Scientist: Which surface of the target does the binder cover? The target is a PqqD family protein from the Asgard group, and the binder is a nanobody.

Target sequence: MDLDVRPIHSGQRVGLELSRRQIVLKNEEGDTKEVAPLVYVVWRKCNSENTVNDLIEYCVDRTRKSKEFISGIVFDILKDLKNTGFLEY

Starting nanobody: QVQLQESGGGSVQAGGSLKLSCAASGRISSKYDMGWFRQAPGQDREFVATISRSGSTYYADSVKGRFTISRDNAKNTGYLQMNSLKPEDTAVYYCAAYLRASNSFAVLSAYWGQGTQVTVSS

Computed backbone of the complex, before any changes:
Amino acid sequence: MDLDVRPIHSGQRVGLELSRRQIVLKNEEGDTKEVAPLVYVVWRKCNSENTVNDLIEYCVDRTRKSKEFISGIVFDILKDLKNTGFLEY
Amino acid sequence: QVQLQESGGGSVQAGGSLKLSCAASGRISSKYDMGWFRQAPGQDREFVATISRSGSTYYADSVKGRFTISRDNAKNTGYLQMNSLKPEDTAVYYCAAYLRASNSFAVLSAYWGQGTQVTVSS
């Protein structure tokens, strides 16, 4: 993953699933998915101004976990959101 | 557009069998884990079974020994074989596909099917 890339999200939040504590997103193709709160925060911050490294550092600061562990999670998040039509990079 | 499509539901007498299918299409890949949940009227959605992308399985105690989850990655389809059905198995059965982080068990995202009715009469 190129850390200097600046992803841009697509779609919108359309709901909240309270029993599973998940956020519901809908992409421009009309597909919906439930995402964990951290996934939602990363997705919202994909605004063409934050680099992948910026996203990692934000999540490290928020979770207080190692950069190595968080980088793996952020990469998984970004790849899945792109592959399922919720962001581009 | 529907990303998960359940089939195979219906009515059966107690002691009978049904096989549910869940076809994943579009952007849902075989790298997702698959699972089955069910919901009876007035109840919370309850876990039934899950199968990982590598084939590892896990079952709720209430169905262990009677239900078998499987998947065919070439067809991107999951299955739930339900044997020795009881009236208390009556519910809408939902397929789910979910992504877990590669370095933990945390669920990052999920898709849900629309559900298929299973009715077991005594």

Colleague: It covers a strand running through target K33, E34 and V35, and a neighboring helical face bearing V39, F69, D76, I77 and D80. The nanobody's CDR3 loop supplies most of the contacts. All structures and binding outcomes here are computed predictions, not measurements. Numbering is sequential along each chain and follows no antibody scheme.

Scientist: Does S102N/S104P, in CDR3, make the nanobody bind better?

Colleague: No, predicted binding is far worse. Binder S102 hydrogen-bonds to target D76 through both backbone and side chain, while S104 rests against target F69. The variant has no reliable placement. Proline may distort the loop, but the two substitutions can't be judged separately.

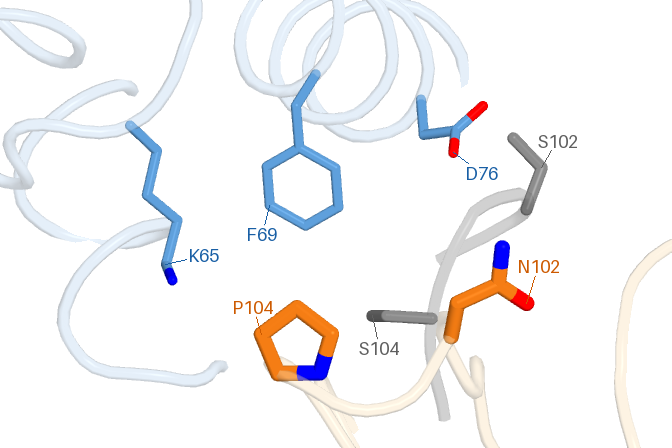
S102N/S104P is overlaid on the earlier pose near target K65, F69 and D76, with old side chains gray, new ones orange and target residues blue. Each close-up shows one of several predicted models, with close polar atoms joined by dashes; the discussion ignores those that don't recur across predictions.

Scientist: Is binding preserved, improved or reduced following R27K/K31S/F105G?

Colleague: Improved, in the prediction, so this becomes the baseline, the design that further substitutions build on. In CDR1, K27 keeps arginine's salt bridge to target E29 and its contact with T84, but gives up N83 and G85. Binder positions 31 in CDR1 and 105 in CDR3 make no steady contact before or after. The contacts don't explain the gain.

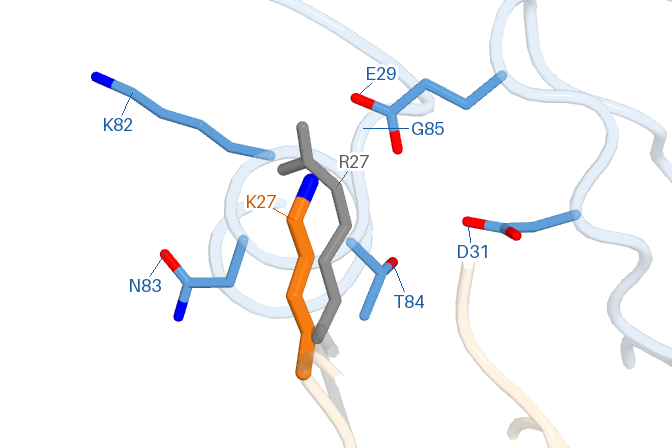
R27K is shown near target E29, D31, N83, T84 and G85.

Scientist: Would N103Y tighten or loosen the grip?

Colleague: Loosen it greatly, by prediction. Binder N103, in CDR3, lies against target F69 and hydrogen-bonds to its backbone. With tyrosine, no dependable complex emerges. The large ring probably can't fit where the short amide reaches the helix.

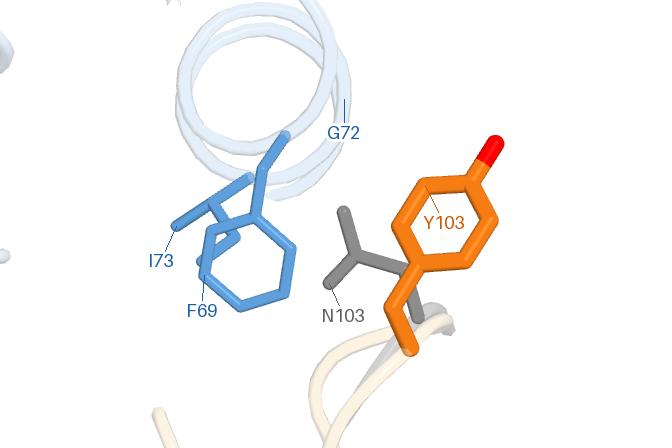
N103Y is shown beside target F69, G72 and I73.

Scientist: If Y111E were built, would it beat the baseline?

Colleague: Probably not; it is expected to fall far short. Binder Y111, in CDR3, touches target T32 and K33 and hydrogen-bonds to K33. Glutamate still touches K33 and forms a salt bridge with it, but a charge pair apparently can't replace the broad aromatic surface.

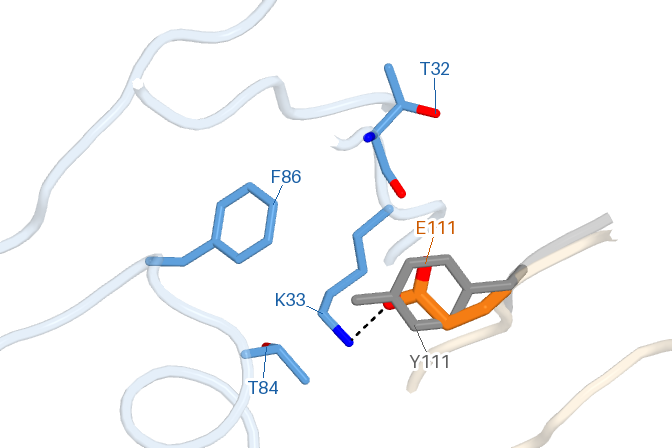
Y111E is shown with target T32, K33, T84 and F86.

Scientist: Does L108V/Y111S improve binding?

Colleague: No, computed binding drops sharply. In CDR3, L108 pairs its backbone with target A36 and nestles against the hydrophobic V39 and I77, while Y111 lies along the target strand. The variant can't be placed with confidence, perhaps because shrinking both side chains removes too much packing.

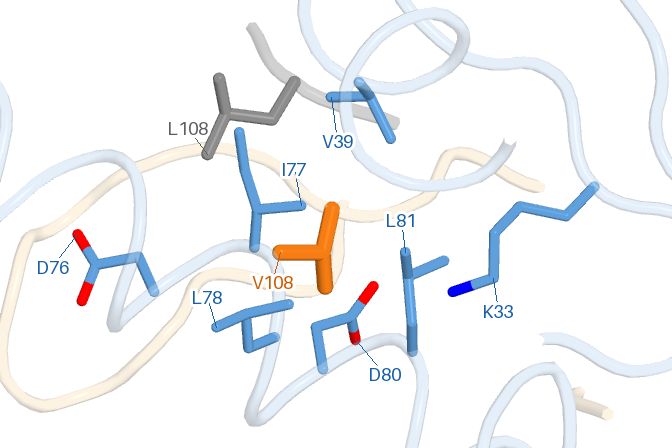
L108V is overlaid on the earlier pose near target V39, I77 and D80.

Scientist: Does Y98H leave binding preserved, improved or reduced?

Colleague: Improved, as modeled, and it joins the baseline. Neither residue at this CDR3 position steadily touches the target. Elsewhere, binder W112 gains contact with target R20, and binder Y111 loses its hydrogen bond to K33. The benefit may be indirect, through how the loop sits.

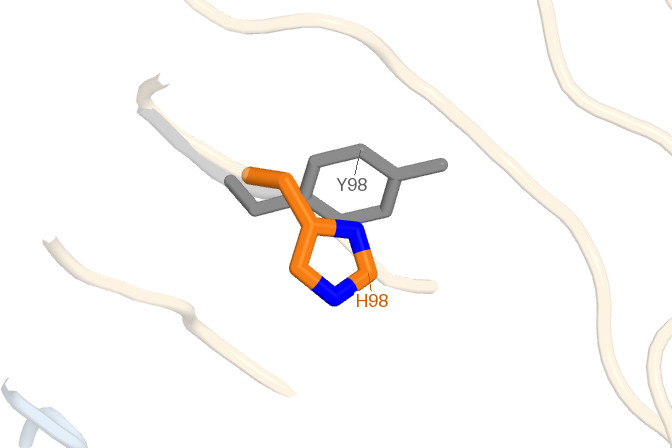
Y98H is shown with no target residue close enough to draw.

Scientist: Would S104M/L108I/Y111F tighten or loosen the hold?

Colleague: The predicted hold is much looser, with no trustworthy pose. These binder positions meet target F69, the V39/I77 patch and T32/K33, respectively. Isoleucine and phenylalanine look conservative, yet one moves a branch and the other removes a hydroxyl. Any of the three substitutions could be responsible.

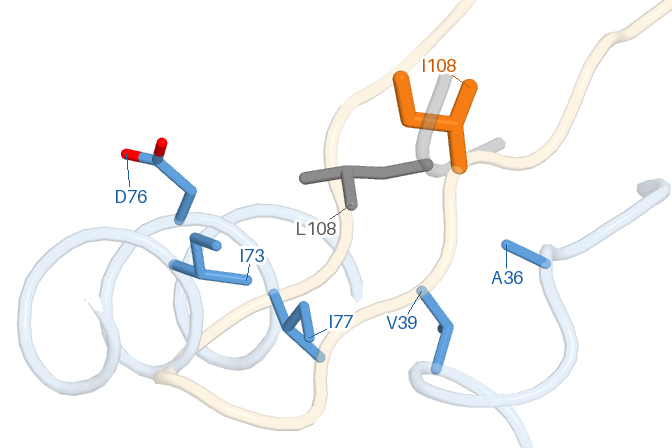
L108I is overlaid on the earlier pose near target A36, V39 and I77.

Scientist: Would a Y32R/L108I variant outdo the baseline?

Colleague: Probably not; its predicted binding is far weaker. Binder Y32, in CDR1, hydrogen-bonds to target K33 and D80 and leans on D80. The variant finds no convincing placement. Arginine might suit D80 but repel K33, and isoleucine might fit V39 and I77 poorly.

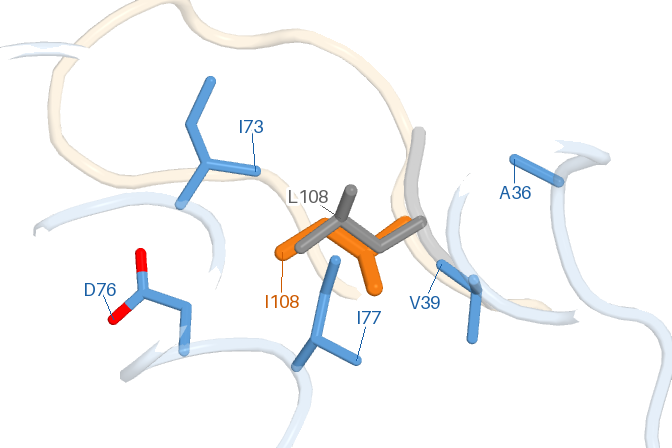
L108I is shown with target A36, V39, I73 and I77.

Scientist: Quick question: does S54G/Y58N make it bind better?

Colleague: Yes, predicted binding goes up, and both substitutions enter the baseline. These CDR2 positions have no steady target contact in either design, so their contacts offer no explanation.

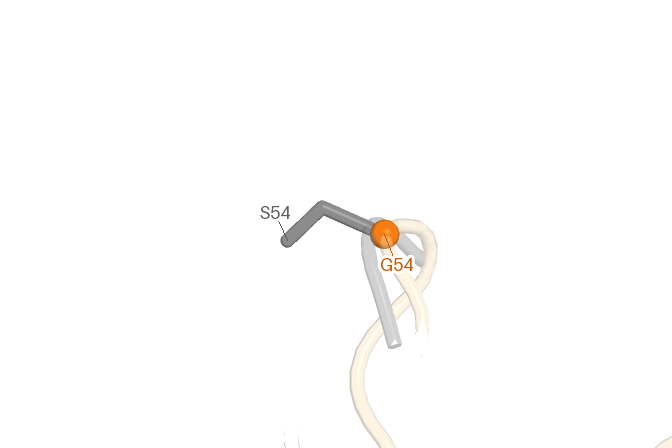
S54G is shown with no target residue within drawing range.

Scientist: Is binding preserved, improved or reduced with Y32T/A110N?

Colleague: Greatly reduced, according to the prediction. Binder T32 loses tyrosine's bonds to target K33 and D80. In CDR3, N110 keeps the backbone pairing with target E34 and adds a hydrogen bond to Q22. Binder Y111 gains bonds to K33 and D80, and V2 meets target T84, but binder Q3 lets go of target D31 and K27 loses its bridge to target E29. The new contacts apparently don't repay the losses.

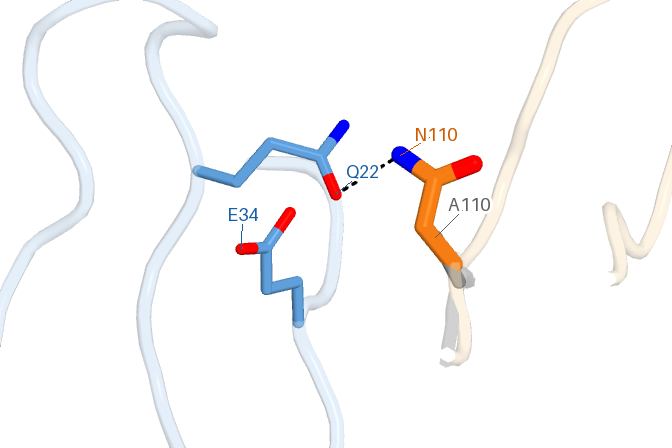
A110N is shown beside target Q22 and E34.

Scientist: Would V107Y/S109W/Y111E tighten or loosen the grip?

Colleague: Loosen it severely, as computed, leaving no reliable pose. In CDR3, V107 only grazes target A36, but S109 fits against target K33 and V35 and hydrogen-bonds to D80. Tryptophan may crowd that spot, though Y111E is already costly alone.

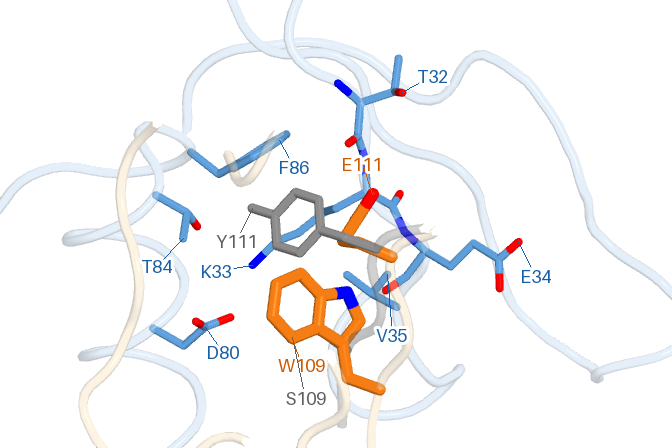
S109W/Y111E is overlaid on the earlier pose near target K33, V35, D80 and T84.

Scientist: Assuming K27Q/L108W/Y111N were built, would it beat the baseline?

Colleague: Probably not; it is predicted to trail badly, and its placement is uncertain. Binder K27 forms salt bridges with target E29 and D31 in the baseline, which neutral glutamine cannot do. Tryptophan may overfill the V39/I77 patch, and asparagine offers target K33 less surface than tyrosine.

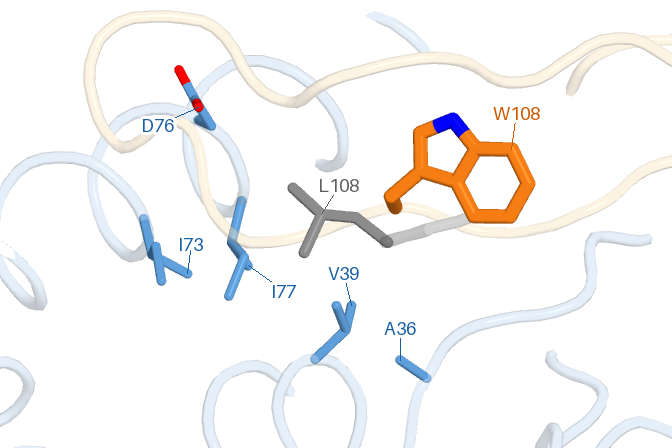
L108W is overlaid on the earlier pose near target V39, I73 and I77.

Scientist: Does Y32N/A110H strengthen binding?

Colleague: No, modeled binding is much weaker, with no settled arrangement. Asparagine is probably too short to span target K33 and D80 as Y32 does. Binder A110 bonds to target E34 through its backbone, which histidine could also do, though its bulk might interfere.

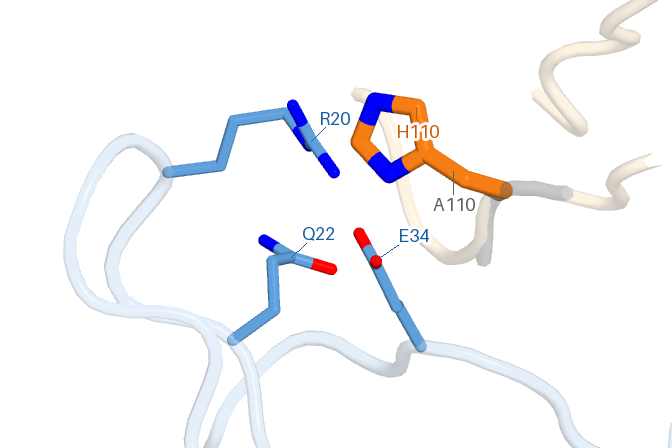
A110H is shown with target R20, Q22 and E34.

Scientist: After Y32N/L108M/Y111K, is binding preserved, improved or reduced?

Colleague: Reduced by a wide margin in the prediction, and no credible pose remains. The design removes the tyrosine linking target K33 and D80, puts flexible methionine at the V39/I77 patch, and brings a positive charge toward K33. Each could contribute.

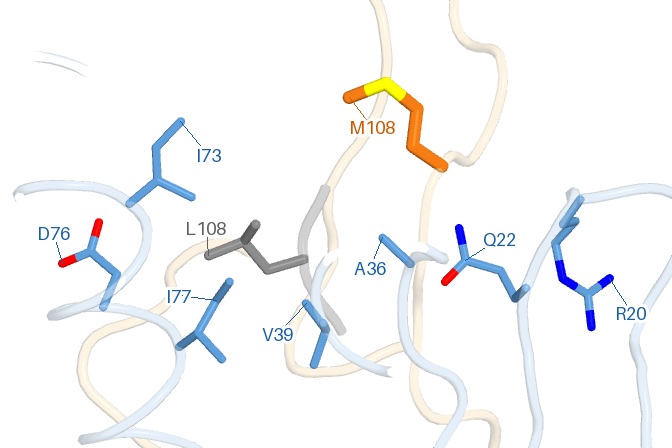
L108M is overlaid on the earlier pose near target A36, V39 and I77.

Scientist: Would N103M/A110S make the grip tighter or looser?

Colleague: Looser, as predicted. Binder M103 still touches target F69 but loses the hydrogen bond to its backbone, while S110 keeps the backbone pairing with target E34. The missing bond is the likelier cause, although this design doesn't isolate it.

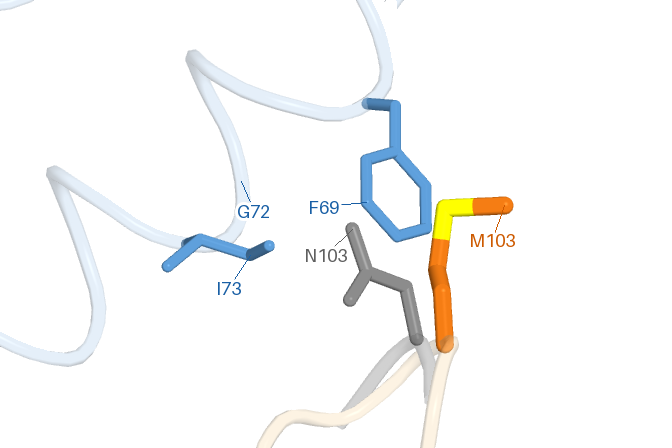
N103M is shown beside target F69, G72 and I73.

Scientist: If A101N/S109Y were made, would it surpass the baseline?

Colleague: Probably not; expected binding falls far below it. Binder A101, in CDR3, only brushes target I73 and D76, whereas S109 sits among target K33, V35 and D80. The variant has no dependable pose. Crowding at 109 is again plausible, but unproven.

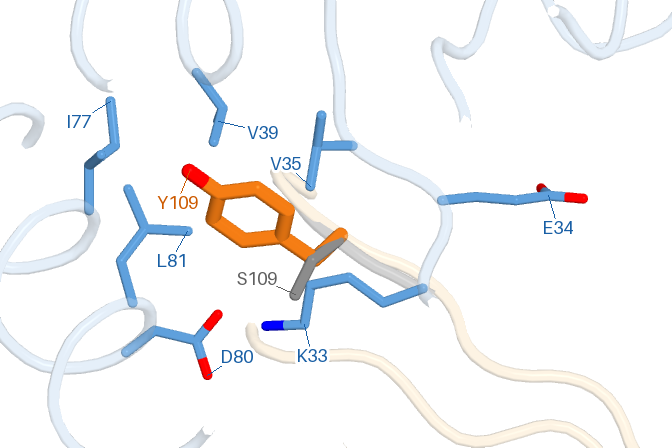
S109Y is overlaid on the earlier pose near target K33, V35 and D80.

Scientist: Does L108T make it bind better?

Colleague: No, it is predicted to bind far worse, and it can't be reliably placed. Here the loss belongs to binder position 108 alone. Threonine is shorter, more polar and branched nearer the backbone, so it probably can't cover target V39 and I77 as leucine does.

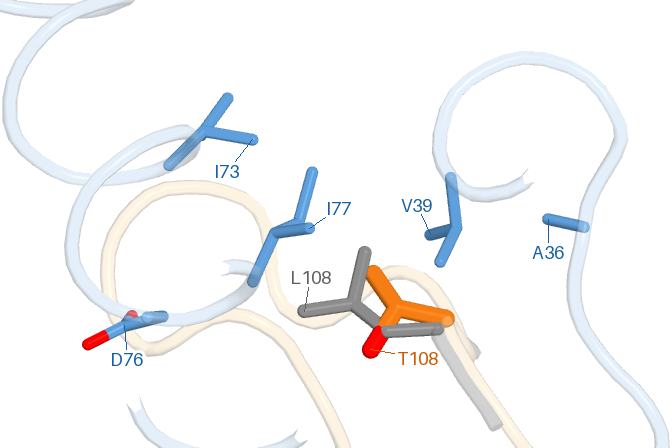
L108T is shown with target A36, V39 and I77.

Scientist: Is binding preserved, improved or reduced following N103D?

Colleague: Reduced, in the model. Binder D103 stays against target F69 but loses the backbone hydrogen bond, and binder S109 loses contact with target V35. Aspartate resembles asparagine in shape but lacks its amide NH2, which suggests that this position needs a hydrogen-bond donor. The added charge may also matter.

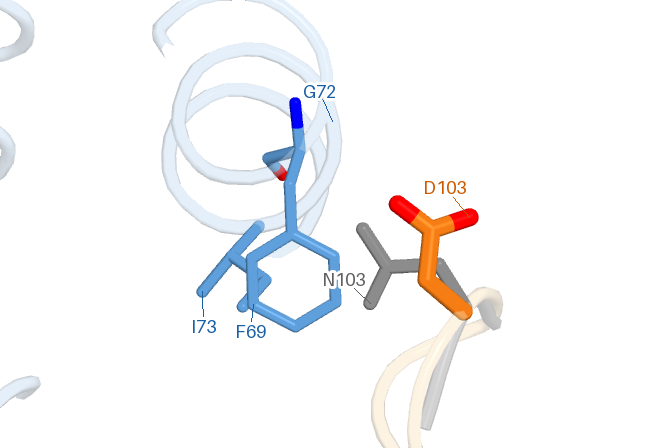
N103D is shown next to target F69, G72 and I73.

Scientist: Would A101S/S102G tighten or loosen the grip?

Colleague: Loosen it, by prediction. Binder position 101 still only skims target I73 and D76. G102 keeps the backbone bond to D76 but lacks serine's side-chain bond. Binder N103 gains contact with target I73 and S109 bonds to target K33, while S104 leaves target F69. The lost hydroxyl or a more flexible loop could account for the decline.

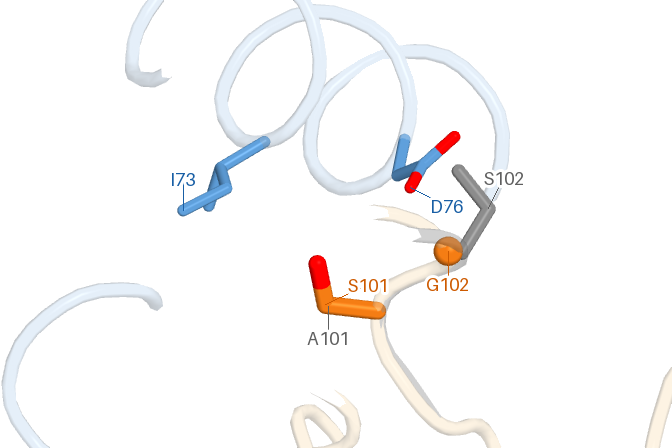
A101S/S102G is shown with target I73 and D76.

Scientist: Which design is best overall?

Colleague: The one carrying R27K/K31S/S54G/Y58N/Y98H/F105G. It is predicted to bind far better than the start, with a confidently modeled interface.

Its sequence: QVQLQESGGGSVQAGGSLKLSCAASGKISSSYDMGWFRQAPGQDREFVATISRGGSTNYADSVKGRFTISRDNAKNTGYLQMNSLKPEDTAVYYCAAHLRASNSGAVLSAYWGQGTQVTVSS

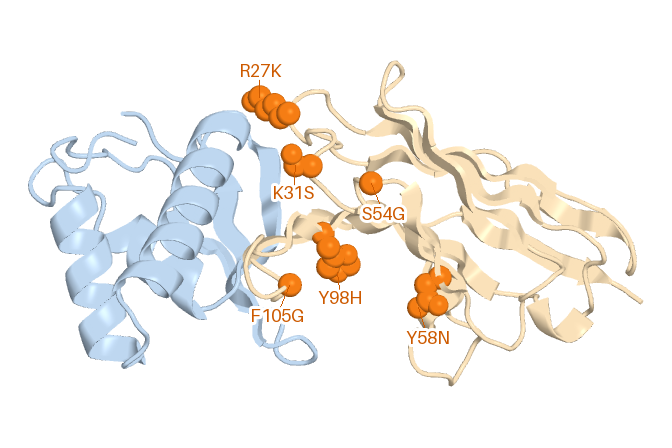
The whole final complex shows the target in pale blue and the binder in pale orange, with side chains that differ from the start as orange spheres.

Scientist: So what does this target want from a binder?

Colleague: The predictions favor keeping the binder's central contacts: leucine at 108 against target V39 and I77, a small hydroxyl side chain at 109 beside D80, tyrosine at 32 linking K33 and D80, and tyrosine at 111 against K33. The backbones of binder 108 and 110 pair with target A36 and E34. Along the helix, they favor serine at binder 102 for target D76 and asparagine at 103 for the F69 backbone. Lysine at binder 27 complements the acidic target E29 and D31.

The evidence is firmest at binder 103, 108 and 111, where single substitutions weaken predicted binding; the rest is inferred from combinations. The gains come from designs that mostly change residues outside direct contact. The predictions argue against reshaping L108, putting an acid at 103 or 111, adding large rings at 103 or 109, or trading away Y32.